Interviewer: How does a nanobody grip a helical surface where charged side chains sit among nonpolar ones, so that it must both pair charges and bury carbon? The target is a helix-turn-helix XRE domain protein from Desulfuromonadales.

Target sequence: MKRPDAKEMKRLRQEFFNDIEEGRITLAEATRRMRKILGMNRREYAEKVLKIGFETLQAVETGKGNPTLKTLKIIGAPFGLEVGFVRKKGE

Starting nanobody: EVKLVESGGGLVQPGGSLRLSCAASGFTVRNKDMGWYRQTPGKQRDLVADIYSGNITGYGDSVKGRFTISRDNTKNTVYLQMNSLKPEDTAVYYCAREENRGRTIYYYWGQGTQVTVSS

The predicted pose of the binder on its target:
Amino acid sequence: MKRPDAKEMKRLRQEFFNDIEEGRITLAEATRRMRKILGMNRREYAEKVLKIGFETLQAVETGKGNPTLKTLKIIGAPFGLEVGFVRKKGE
Amino acid sequence: EVKLVESGGGLVQPGGSLRLSCAASGFTVRNKDMGWYRQTPGKQRDLVADIYSGNITGYGDSVKGRFTISRDNTKNTVYLQMNSLKPEDTAVYYCAREENRGRTIYYYWGQGTQVTVSS
Repeated sequence: MKRPDAKEMKRLRQEFFNDIEEGRITLAEATRRMRKILGMNRREYAEKVLKIGFETLQAVETGKGNPTLKTLKIIGAPFGLEVGFVRKKGE
Repeated sequence: EVKLVESGGGLVQPGGSLRLSCAASGFTVRNKDMGWYRQTPGKQRDLVADIYSGNITGYGDSVKGRFTISRDNTKNTVYLQMNSLKPEDTAVYYCAREENRGRTIYYYWGQGTQVTVSS
């Protein structure tokens, strides 16, 4: 998987944070997006960036399992994200 | 008041090394998006390297493998280690704090430091 250069990474990060702010992205989608912005496969990202098990990351990325708060904090940390509540929009 | 002061520039021969420093005041560099840019006369500022919240880094293709961005939170300082310097690296180097505001980035700039690579 090809790692983006700094300019492309900056653009991809801007798009990602905009989607986060607008509430258009699920936890699973956000987790996959963070990994893809760095151009890493799942094993590589789990082992080298997050320092968690491959299956732990897989469960979050596929929307399965019941991740702990600690795991969610680890997943958000490389992008400076925290765990919290968001207000639902619409009806 | 946000203030960024670059230092460490100078004249160096091709193949040499320099370390640029960006001392910050008015905010803490911890978990901020910071970057180094460079500019030659008559051209736009070019992104050299970024260090993001969470310490993920990105590099321009022309400097990848030769330059390293880092930060020292205890000294409130961001660094650019420049190795294997080439004449093409000659420019004024600027430190930046970057604030991502949706589709745009707001920048706080330092005054710049001159790097000259000449045989």

Designer: Initially, binder D50 and E98 form salt bridges with target K10, while CDR2 and CDR3 supply most of the packing. Numbering is sequential along each chain, not by an antibody scheme. All structures and mutation effects here are inferred from computer predictions, not measured. Each variant is compared with the parent sequence, the best design so far.

Interviewer: In CDR3, N100 only grazes target R13, Q14 and F17. What does N100F do?

Designer: Predicted binding is about the same, so the parent sequence stays. The ring packs against those three and target K10, and binder Y37 and G102 gain hydrogen bonds. Extra contacts evidently need not bring an advantage.

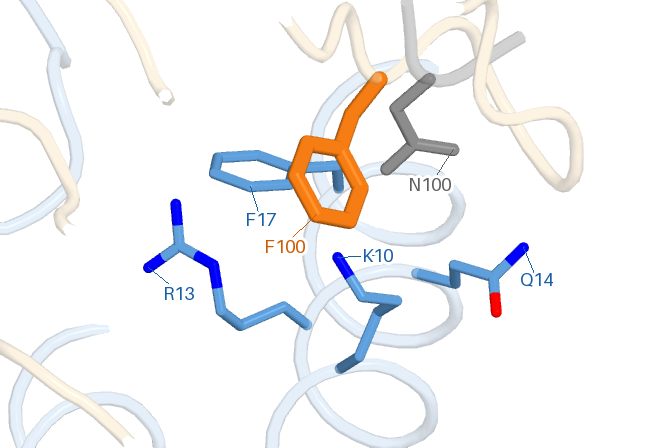
N100F beside target K10, R13, Q14 and F17, with the old side chain gray, the new one orange and target residues blue. Dashes in these pictures mark polar contacts in a single prediction; the description keeps to bonds found in a majority of the models.

Interviewer: I105, also in CDR3, rests against target K10 and Q14. What about I105V?

Designer: That variant is expected to be a weaker binder. It has no reliable predicted placement, so I can only suggest that the missing carbon matters for packing.

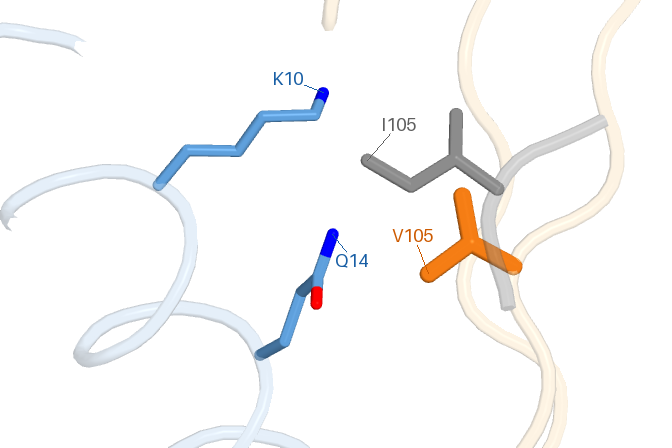
I105V with target K10 and Q14.

Interviewer: In CDR2, G58 hardly reaches target A6. How does G58A fare?

Designer: It is expected to be a stronger binder and becomes the parent sequence. The added methyl sits against target A6 and M9, probably filling a small nonpolar gap beside that helix.

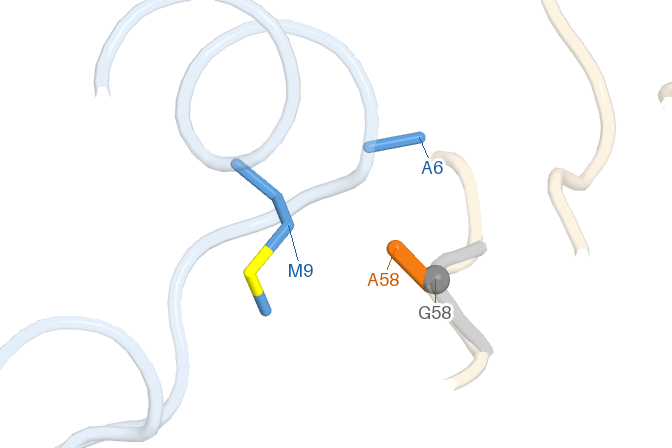
G58A with target A6 and M9.

Interviewer: S53 in CDR2 skims the target loop at P78, F79 and G80. And S53E?

Designer: A weaker binder is expected. Glutamate only brushes target A77, P78 and G80, and binder I56 loses its packing with target F79. An unpaired negative charge may be costly here.

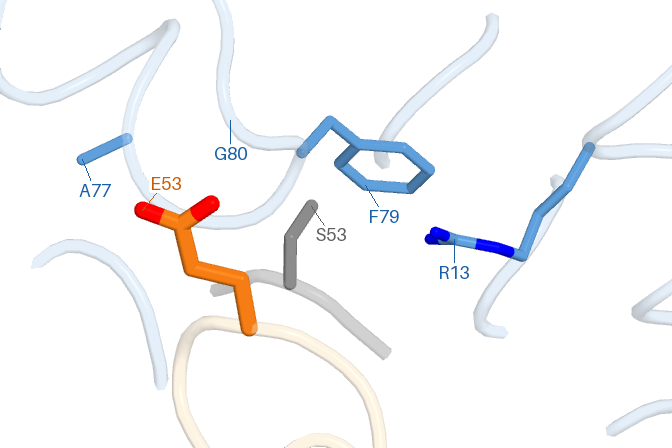
S53E near target R13, A77, F79 and G80.

Interviewer: Its neighbour Y52 lies against target M9 and R13. What happens with Y52E?

Designer: This one is expected to be a much weaker binder, and its position on the target is uncertain. A possible charge pair with target R13 apparently cannot replace the ring's broad surface.

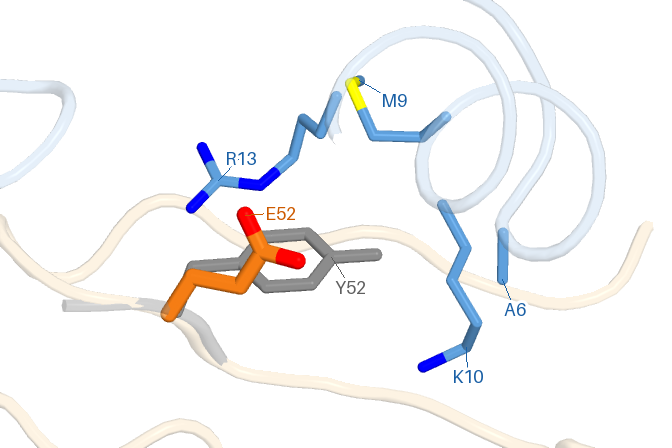
Y52E laid onto the earlier design's pose, with target A6, M9, K10 and R13.

Interviewer: Back at binder S53, with its light touch on target P78 through G80, what about S53K?

Designer: Expected binding hardly changes, so serine stays. Lysine packs against target G80, but restraining a long, flexible chain may offset that gain.

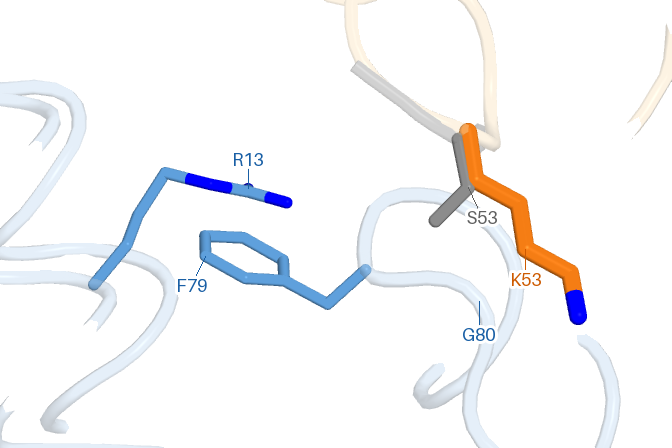
S53K near target R13, F79 and G80.

Interviewer: And S53V, replacing the same loosely engaged serine?

Designer: Valine is expected to make a stronger binder, and it joins A58 in the parent sequence. It only grazes target R13, P78, F79 and G80, so contacts don't explain the gain. Its branched side chain might steady CDR2.

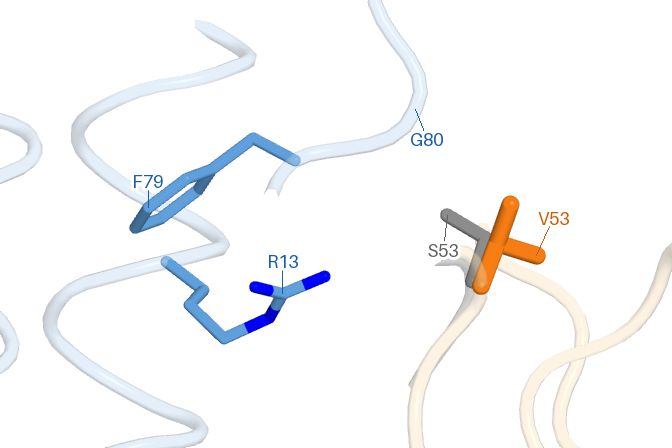
S53V near target R13, F79 and G80.

Interviewer: Binder N100 now hydrogen-bonds to target Q14. What does N100F do in this setting?

Designer: It is expected to bind about equally well and is not kept. Phenylalanine lies against target R13, Q14 and F17, perhaps trading the hydrogen bond for packing of similar worth.

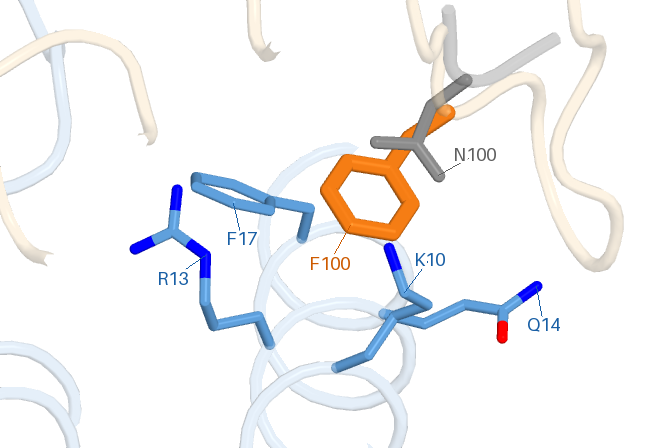
N100F with target K10, R13, Q14 and F17.

Interviewer: What if N100I replaces that hydrogen-bonding asparagine instead?

Designer: Again, a comparable binder is expected, and asparagine remains. Isoleucine covers the same three target residues, and binder D33 gains a salt bridge with target R13. The position seems tolerant.

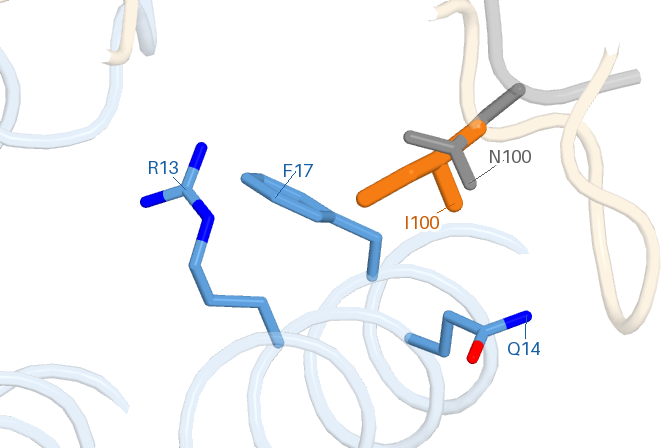
N100I with target R13, Q14 and F17.

Interviewer: G54 in CDR2 makes faint contact with target A77 and P78. What comes of G54F?

Designer: The variant is expected to be a stronger binder, so F54 is carried forward. Its ring packs against both residues and reaches target V49, probably covering a hydrophobic patch that glycine leaves open. Binder V53 also settles against target F79, and binder N100 against target Q14.

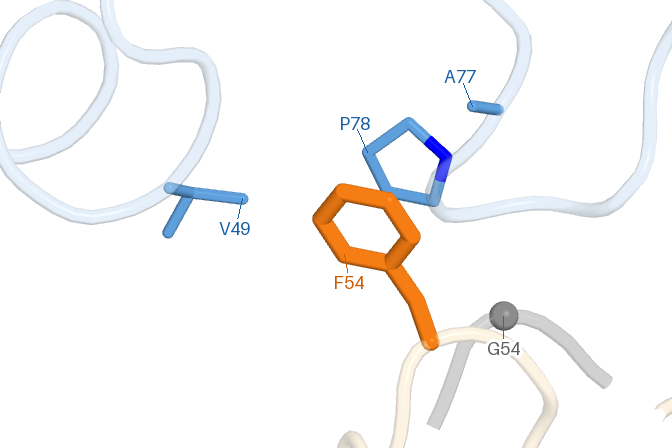
G54F with target V49, A77 and P78.

Interviewer: With F54 on target V49, A77 and P78, how does F54I compare?

Designer: It is expected to be a far weaker binder. Isoleucine retains only target P78, and binder V53 and N100 lose that new packing. Hydrophobicity alone seems insufficient without the ring's reach.

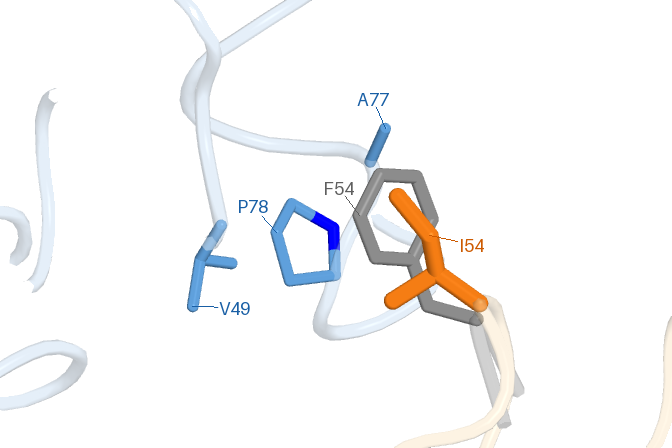
F54I with target V49, A77 and P78.

Interviewer: T104 in CDR3 just brushes target Q14. What about T104S?

Designer: The expectation is a weaker binder. Serine makes the same slight contact, but target Q14 loses packing from binder N100 and a backbone hydrogen bond with binder R103. Threonine's methyl may help shape the loop.

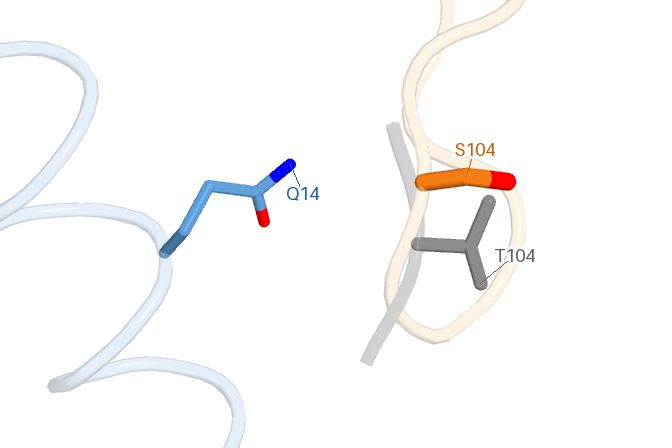
T104S beside target Q14.

Interviewer: T57 in CDR2 has a backbone hydrogen bond with target R3. What does T57Y do?

Designer: Tyrosine is expected to give a much weaker binder. That bond survives, while binder N100 and G102 lose contacts with target Q14. The local contacts offer no explanation, though the bulky ring might shift how the nanobody sits.

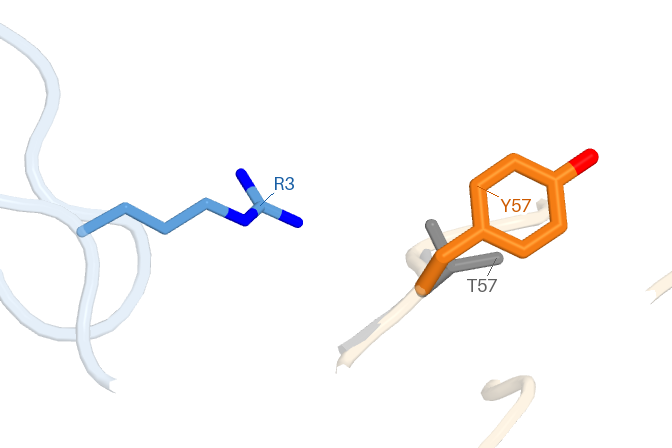
T57Y beside target R3.

Interviewer: Binder I105 packs against target K10 and Q14. How about its isomer, through I105L?

Designer: That is expected to be a weaker binder. Leucine keeps target K10 but loses Q14, which also loses contacts with binder N100 and G102. Together with the valine variant, this suggests that both length and branching matter.

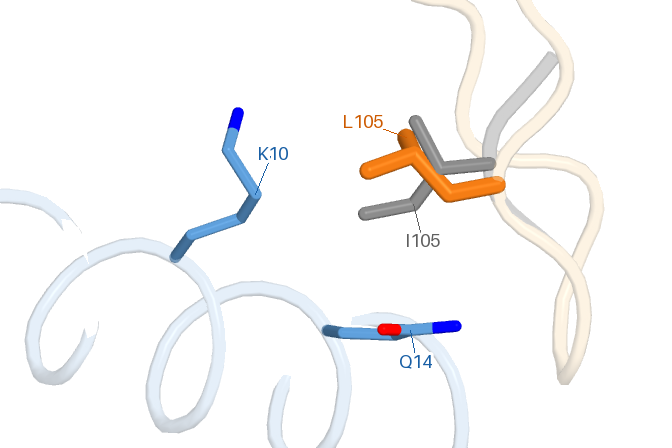
I105L with target K10 and Q14.

Interviewer: Binder A58 sits against target A6 and M9. What does A58G do in the current parent sequence?

Designer: A far weaker binder is expected. Glycine scarcely meets target A6, and binder F54 and I56 lose their packing with target V49 and P78, respectively. One methyl appears to help seat much of CDR2.

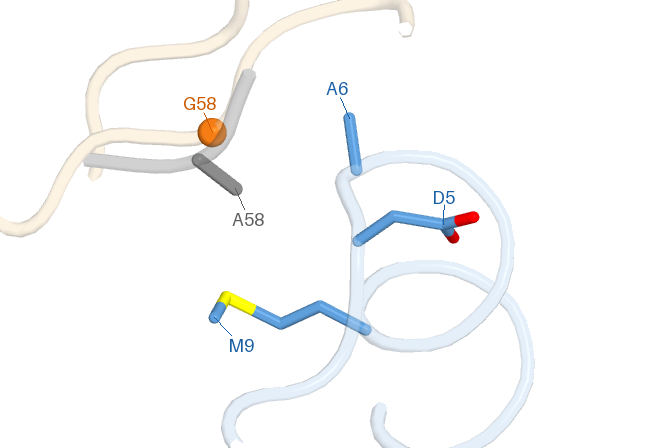
A58G with target D5, A6 and M9.

Interviewer: And F54A, where the binder's ring meets target V49, A77 and P78?

Designer: It is expected to be a much weaker binder. Like isoleucine, alanine holds only target P78, supporting the idea that this side chain must span the whole patch.

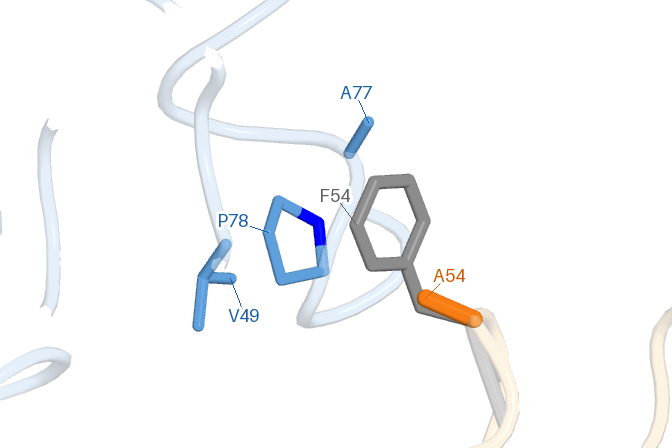
F54A with target V49, A77 and P78.

Interviewer: Binder Y52 rests on target M9 and R13. What follows from Y52L?

Designer: Leucine is expected to make a far weaker binder. It keeps target R13 but loses M9, and neighbouring CDR2 packing rearranges. Since both charged and aliphatic replacements fare poorly, tyrosine's size and flat shape probably matter.

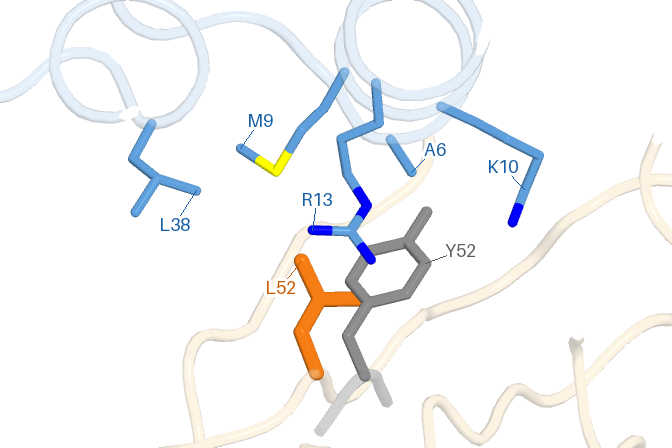
Y52L with target A6, M9, K10, R13 and L38.

Interviewer: What about T57E, at the binder threonine with the backbone bond to target R3?

Designer: Predicted binding is essentially unchanged, so threonine stays. Glutamate makes no lasting target contact. As tyrosine keeps the bond and fares much worse, that bond seems not to decide the outcome.

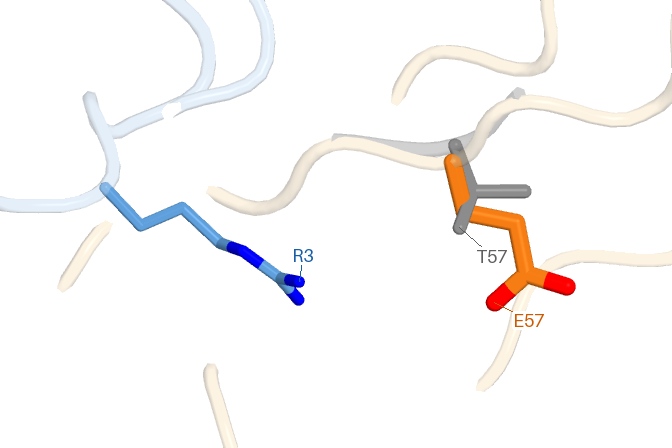
T57E beside target R3.

Interviewer: Which design comes out best overall?

Designer: The one carrying S53V, G54F and G58A. It is expected to be a much stronger binder than the starting nanobody, and its interface is predicted with confidence.

Final sequence: EVKLVESGGGLVQPGGSLRLSCAASGFTVRNKDMGWYRQTPGKQRDLVADIYVFNITAYGDSVKGRFTISRDNTKNTVYLQMNSLKPEDTAVYYCAREENRGRTIYYYWGQGTQVTVSS

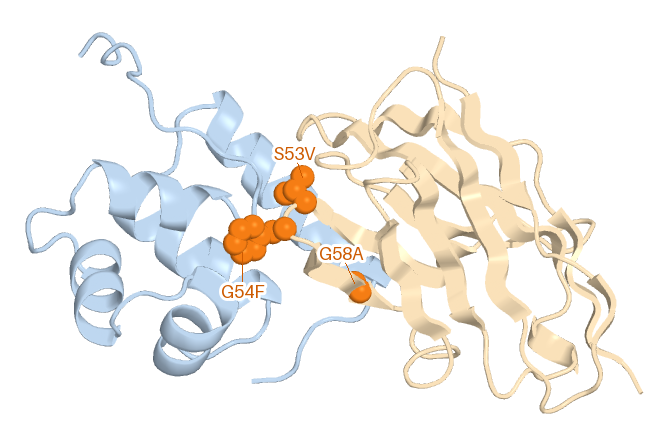
The whole final complex, with the target pale blue, the binder pale orange and side chains that differ from the start as orange spheres.

Interviewer: So what does this target want from a binder?

Designer: The predictions favor a closely fitted, largely nonpolar CDR2. That means tyrosine at 52 against target M9 and R13, valine at 53 by target F79, phenylalanine at 54 across target V49, A77 and P78, and alanine at 58 against target A6 and M9. In CDR3, they favor isoleucine at 105 on target K10 and Q14, with threonine at 104.

Around these, binder D50 and E98 pair with target K10, binder D33 pairs with target R13, and binder I56 packs against target L38 and P78, though no variant tests those positions.

The predictions argue against removing either CDR2 ring at 52 or 54, trimming 58 or 104, reshaping 105, or placing glutamate at 53 or tyrosine at 57. Added hydrophobic bulk at 100 brings no predicted gain. Nonpolar surface seems to pay where its shape matches the target and it leaves neighbouring contacts well seated.